Binder mutants against a 4Fe-4S dicluster domain-containing protein

The target is a 4Fe-4S dicluster domain-containing protein from the Terrabacteria group.

Target sequence: MISFKPCATEENAFNYELQKPVTEELYELFRPFGYLNFDMGNARLGEVFILNRAGKILLKLQGRVGSRNLKVTILDHKIAGASDMKTAEERVKCQLTKYQMCMGCLACESVCRFNALSVKEEKDGKIDYRISDEKCMRCGECVNHFIAGCYMRKVLSIKRE

Starting minibinder sequence: GKEPNKKNFRKFMREVKKSGEFSKRDRANFFRFASKRVDAGDSMEEIIDSVNEDDVPSNVRRFLRKMKKYFQ

Structure prediction before any mutation:
Amino acid sequence: MISFKPCATEENAFNYELQKPVTEELYELFRPFGYLNFDMGNARLGEVFILNRAGKILLKLQGRVGSRNLKVTILDHKIAGASDMKTAEERVKCQLTKYQMCMGCLACESVCRFNALSVKEEKDGKIDYRISDEKCMRCGECVNHFIAGCYMRKVLSIKRE
Amino acid sequence: GKEPNKKNFRKFMREVKKSGEFSKRDRANFFRFASKRVDAGDSMEEIIDSVNEDDVPSNVRRFLRKMKKYFQ
Repeated sequence: MISFKPCATEENAFNYELQKPVTEELYELFRPFGYLNFDMGNARLGEVFILNRAGKILLKLQGRVGSRNLKVTILDHKIAGASDMKTAEERVKCQLTKYQMCMGCLACESVCRFNALSVKEEKDGKIDYRISDEKCMRCGECVNHFIAGCYMRKVLSIKRE
Repeated sequence: GKEPNKKNFRKFMREVKKSGEFSKRDRANFFRFASKRVDAGDSMEEIIDSVNEDDVPSNVRRFLRKMKKYFQ
């Protein structure tokens, strides 16, 4: 179960408690939102900025590798086609859900017209979910609330006859 | 039929993809359909049983028939 505990101090900033600690793979899952920049932020805080093509900052991630806490600041709510802040956070939650508990259903891969996603089952049953920086067009289809496939997890996690 | 758990659903999707029977677009259309049903509160069984509804697009209906055979 993913545990989310939003930070109450800022309306556009969300502090998530993670069961799977931050890794570099977590940062890379934000590629659908824009272009990652590791150089302009405070490395001691694990700051990663996500920019559009024009250099506008869209998102800020704060969480060092190994931390169980990730703070996400949404600076432009139109990330991944979102129309408001609530929807923008749902897009962020979608990627955190994939990071924490991707089941490998291939929904995200199926909807990606640019073949940017790699979803592989490793020998131990873990799912290796990757997004190619070169192929990704930052269109947001794979993080769309309605097509992320993560919802099939809700109906498949209970025993069924 | 196979138990509709995470492992078997993952296996089903890999087999479907490998078979080539359904295009990438067909699989995407299934997931677009299925996500709407999950949002509406449908169970896995209800999603599979929607194969009989008049408004289901033909490529989604074809996918649902395959899924029904595998899980039921």

All structures and binding outcomes here are computed predictions, not measurements.

Change to the binder: R10M/K17T/K36L/M67F. Predicted hold on the target: much looser than the starting baseline. The mutant has no reliable pose. In the baseline, helix 1 residues R10 and K17 form salt bridges with target E121 and E109, while K36 and M67 only graze the target. Removing those positive charges is a plausible cause, though no swap is isolated.

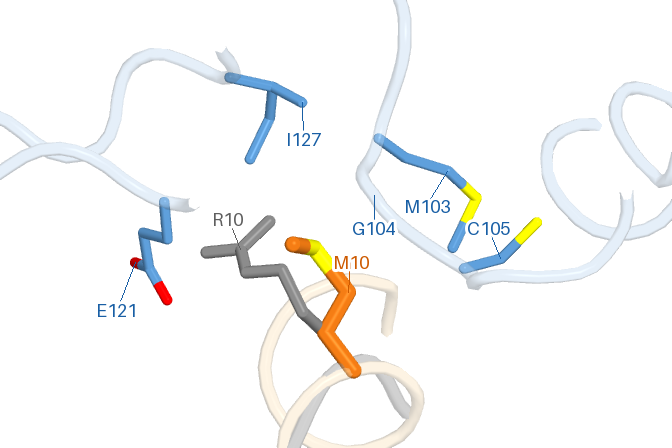
R10M overlaid on the baseline pose near target M103, G104, E121 and I127, with the old side chain gray, the new one orange and the target blue. Throughout, dashed lines are the polar contacts of just the one model drawn; some don't hold up in repeat predictions, and the text doesn't count them.

The E3K/P4F/R27L/D39K mutant is predicted to bind less tightly than the baseline. Binder L27 and K39 gain packing on target S110 and Y151, respectively, but loop positions 3 and 4 lose their faint contacts. Binder K24 also stops packing on target S110, and R32 on I147, which may outweigh the gains.

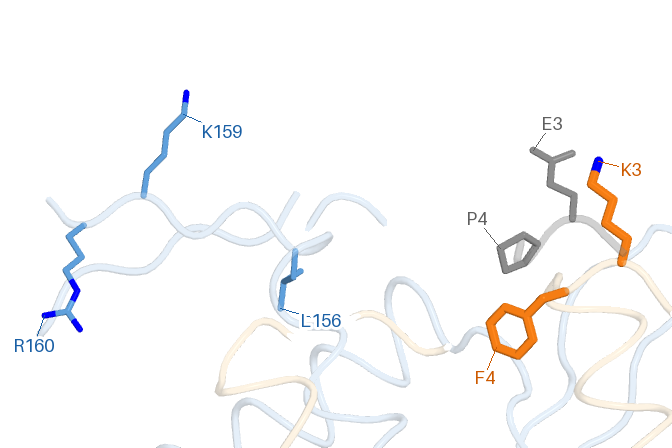
P4F and E3K near target L156, K159 and R160.

For R32N/S35R, the computed change in binding is a large decrease. No dependable pose emerges. On the baseline's helix 2, R32 lies against target I147, and S35 hydrogen-bonds to the target F146 backbone beside Y151. Asparagine may be too short for the first role, or arginine too bulky for the second.

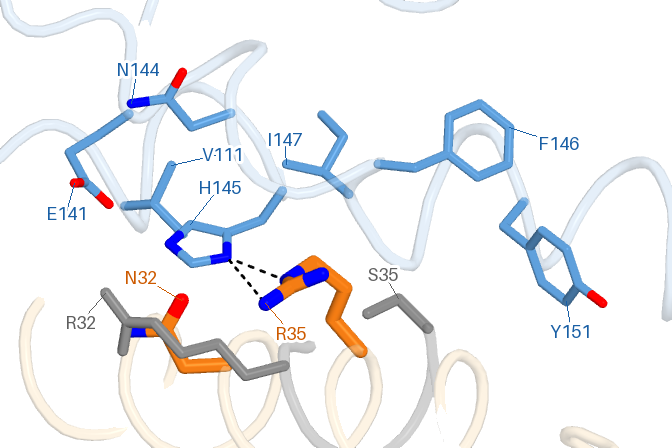
S35R and R32N near target F146, I147 and Y151.

Change: E3L/A28I. Predicted hold: much looser. The mutant cannot be placed with confidence. Binder A28 sits against target S110 and V111, where a branched side chain could crowd the helix, but the loop swap may also be responsible.

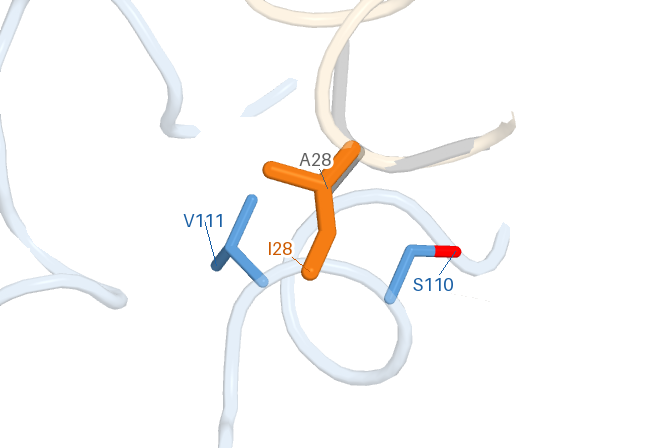
A28I overlaid on the baseline pose beside target S110 and V111.

The E3Q mutant is expected to bind far less tightly than the baseline. Its pose is also uncertain. Binder E3 only brushes target K159, so the contacts do not explain this. If such a mild swap here is enough, the preceding loss cannot safely be assigned to A28I.

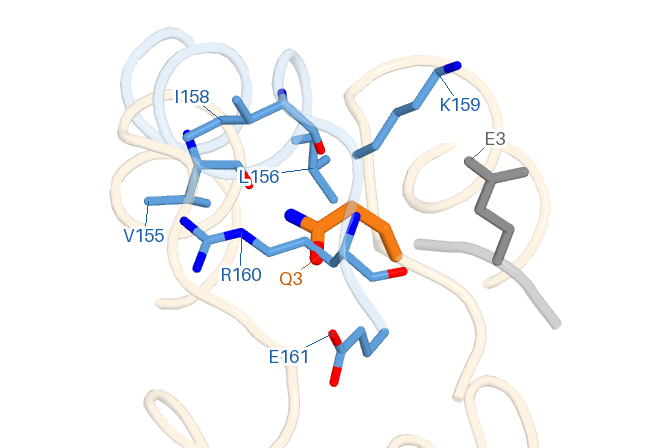
E3Q overlaid on the baseline pose near target L156, K159 and R160.

For K24R, the computed change in binding is an increase. On helix 2, lysine hydrogen-bonds to target N115 and the C112 backbone. Arginine instead bonds to the target S110 backbone and packs along R113, keeping the packing on S110. Its longer reach and flat guanidinium group may suit this edge better, although binder M44 loses contact with target V155. K24R enters the baseline.

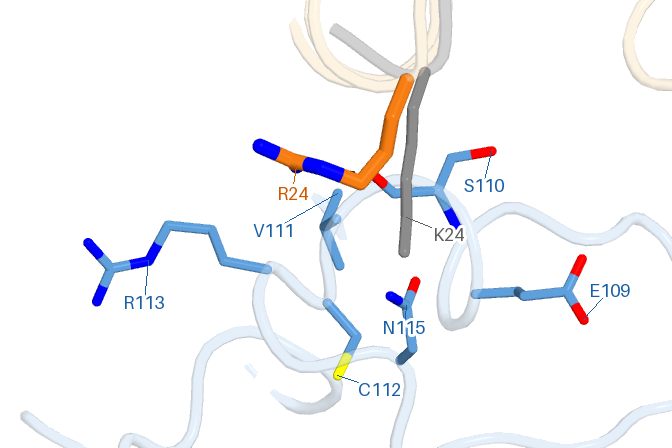
K24R near target S110, C112, R113 and N115.

Change: K6P/R14W. Predicted hold: tighter. Binder P6 keeps the contact with target M103 and adds L156. Where R14 by now only skims the surface, W14 covers target L106, V119, K120 and E121 and hydrogen-bonds to the G104 backbone. A broad ring with an NH donor seems well matched to this partly nonpolar patch, though either swap may contribute. Both carry forward.

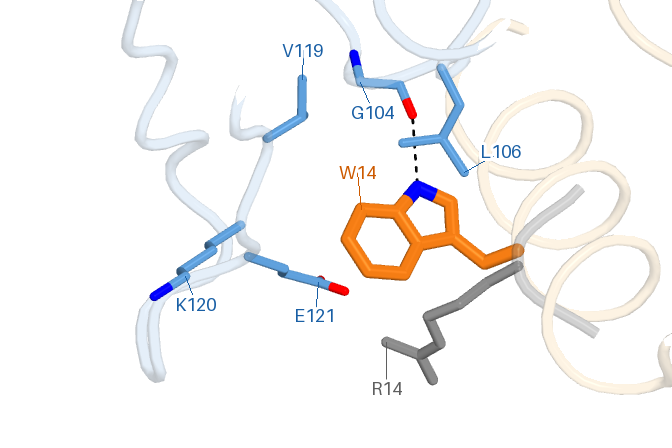
R14W beside target G104, L106, V119, K120 and E121.

The P6A/R27E mutant is predicted to bind far less tightly than the baseline. No convincing pose remains. Alanine removes the rigid ring that rests on target M103 and L156. Binder R27 hardly reaches target S110, but a glutamate there might be repelled by neighboring E109.

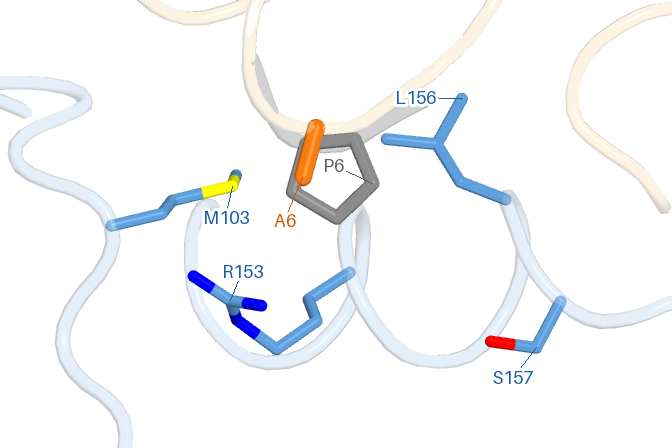
P6A near target M103 and L156.

For A28H/V38L, the computed change in binding is a decrease. Binder H28 keeps alanine's contacts with target S110 and V111. However, V38 packs against target K154 and V155, whereas L38 only grazes K154. Binder P6, F9 and S35 also lose packing, suggesting that the added bulk spoils the fit along both helices.

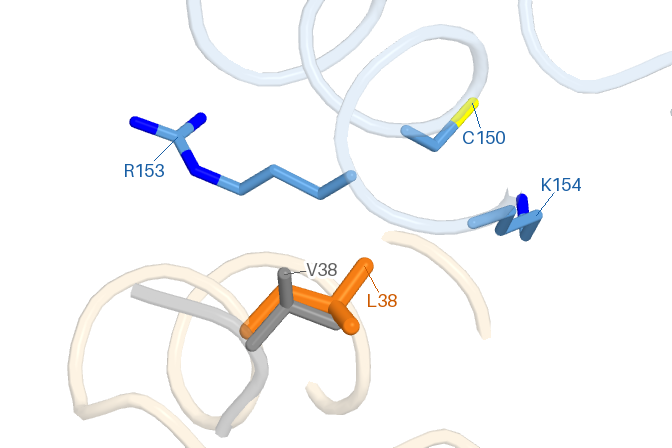
V38L near target C150, R153 and K154, with the old binder overlaid on the new pose.

Change: K17F. Predicted hold: much looser. Phenylalanine still lies on target L106 but cannot form the salt bridge to E109. Binder R24 rearranges its hydrogen bonds, and P6 leaves target M103. This lone swap suggests that position 17 needs lysine's charge as well as its nonpolar stem.

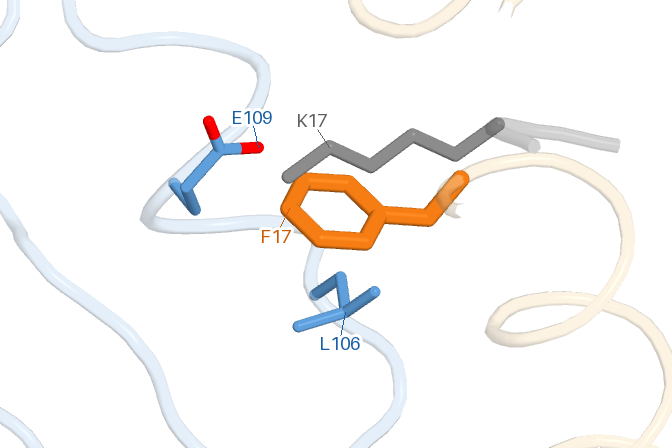
K17F beside target L106 and E109.

The V38A/D39K mutant is predicted to bind more tightly than the baseline. Binder A38 retains target V155 but releases K154, and K39 lightly touches F146 and Y151 where aspartate brushed H145. Binder F31 gains packing on target L106 and S110, so the smaller residue at 38 may let helix 2 settle. D39K also appeared in an earlier losing mutant, and its own effect is unresolved. Both swaps join the baseline.

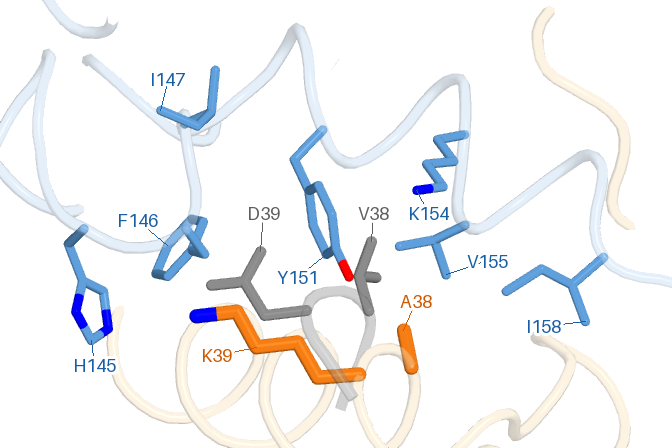
V38A and D39K near target F146, Y151, K154 and V155.

For W14M/R27H, the computed change in binding is a large decrease. Binder M14 makes only a glancing contact with target L106, giving up tryptophan's broad packing and its hydrogen bond to G104. The pose shifts and binder R10 leaves target G125 and I127. H27 gains packing on target S110, so the missing ring is the likelier cause.

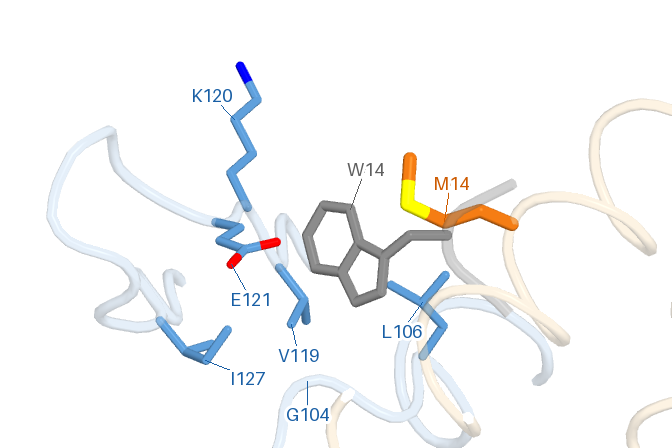
W14M near target G104, L106, V119, K120 and E121.

Change: R24Y/S35I/S43D/E46D. Predicted hold: much looser. Binder Y24 keeps only target R113, losing the hydrogen bond to S110. I35 adds packing on target I147, but D43 loses I158 and the shorter D46 no longer holds R160. The losses span both ends of the interface, and no single swap can be blamed.

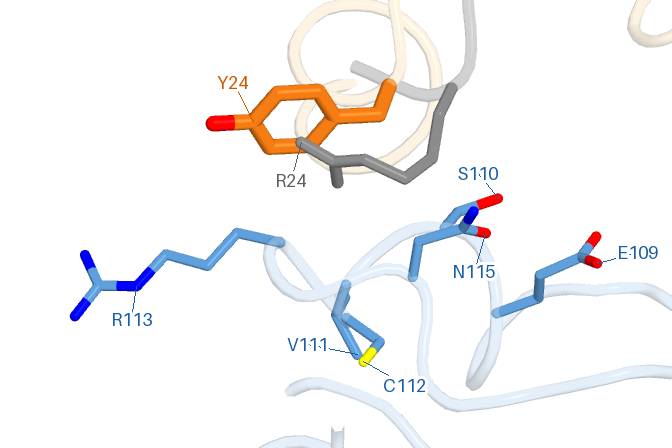
R24Y near target S110, C112 and R113.

The P4L/K11E/R32Y/S43T mutant is expected to bind more tightly than the baseline. Where R32 has only faint contacts, binder Y32 packs on target V111 and I147 and hydrogen-bonds to E141, pairing a nonpolar ring with a polar tip. L4 firms up the contact with target L156, and T43 adds R160 to I158 and K159. Position 11 has no steady contact before or after. The credit cannot be divided, and all four swaps carry forward.

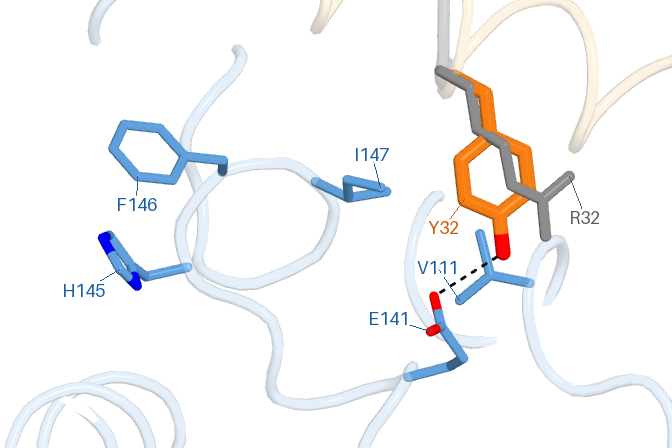
R32Y beside target V111, E141 and I147.

For L4D/F31L, the computed change in binding is a large decrease. Binder D4 loses target L156, a poor partner for a charged group. F31 spans target L106, A107, S110 and M152, while the smaller L31 reaches only A107. Both swaps remove nonpolar packing, which probably accounts for the drop.

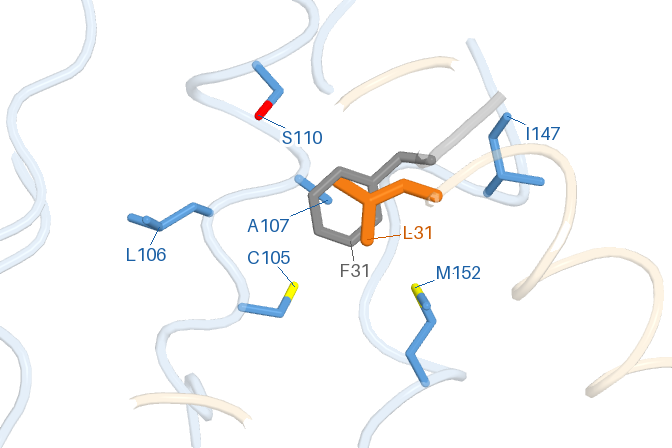
F31L near target L106, A107, S110 and M152.

Change: P6A/R10E/R27F/K39M. Predicted hold: much looser. The binder adopts a different pose, with E10 against target M1 and M101. Binder A6 leaves target M103, M39 leaves F146 and Y151, and F27 finds no steady partner. Replacing R10's salt bridge to target E121 with a like charge could drive the move, though the other swaps may contribute.

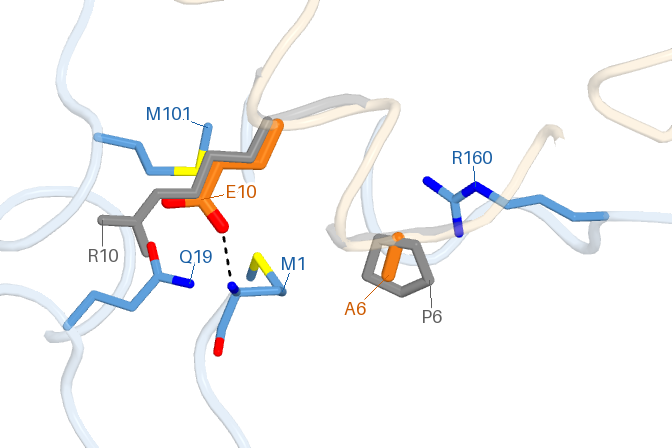
R10E and P6A near target M1, M101 and R160, with the old binder overlaid on the new pose.

The best design overall carries P4L/K6P/K11E/R14W/K24R/R32Y/V38A/D39K/S43T. It is predicted to bind far better than the start, with a confidently modelled interface.

Final sequence: GKELNPKNFREFMWEVKKSGEFSRRDRANFFYFASKRAKAGDTMEEIIDSVNEDDVPSNVRRFLRKMKKYFQ

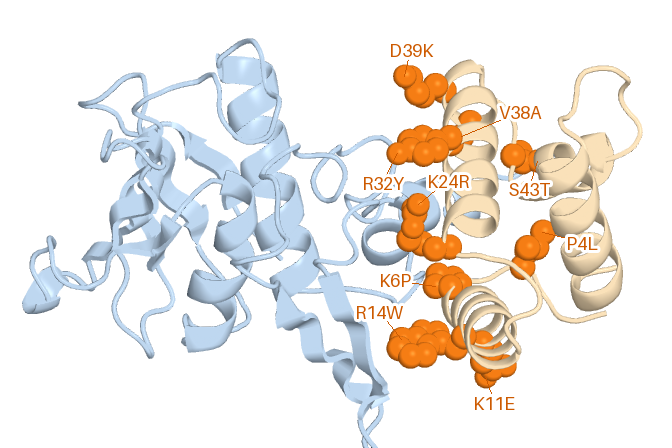
The final complex, with the target pale blue, the binder pale orange and side chains that differ from the start as orange spheres.

The predictions favor a nonpolar core bordered by well-placed charges and hydrogen bonds. Binder L4, P6, F9, F31 and M44 cover the surface formed by target M103, C105, L106, A107, M152, V155 and L156. Large aromatics suit binder positions 14 and 32, with tryptophan bonding to target G104 and tyrosine to E141. Long positive side chains suit positions 10 and 17, facing target E121 and E109, and arginine is preferred at 24 beside target S110 and R113. Small residues at binder 28, 35 and 38 appear to let helix 2 lie close, while K39 rests on target F146 and Y151, and T43 and E46 meet R160.

The predictions argue against removing the positive charges at binder 10 and 17, shrinking the rings at 14 and 31, adding bulk at 28, 35 or 38, or putting an acid against target L156. They also favor keeping binder E3, for reasons the contacts do not reveal. Only K24R, K17F and E3Q are tested alone, so the other preferences are inferences from combined swaps and modelled contacts.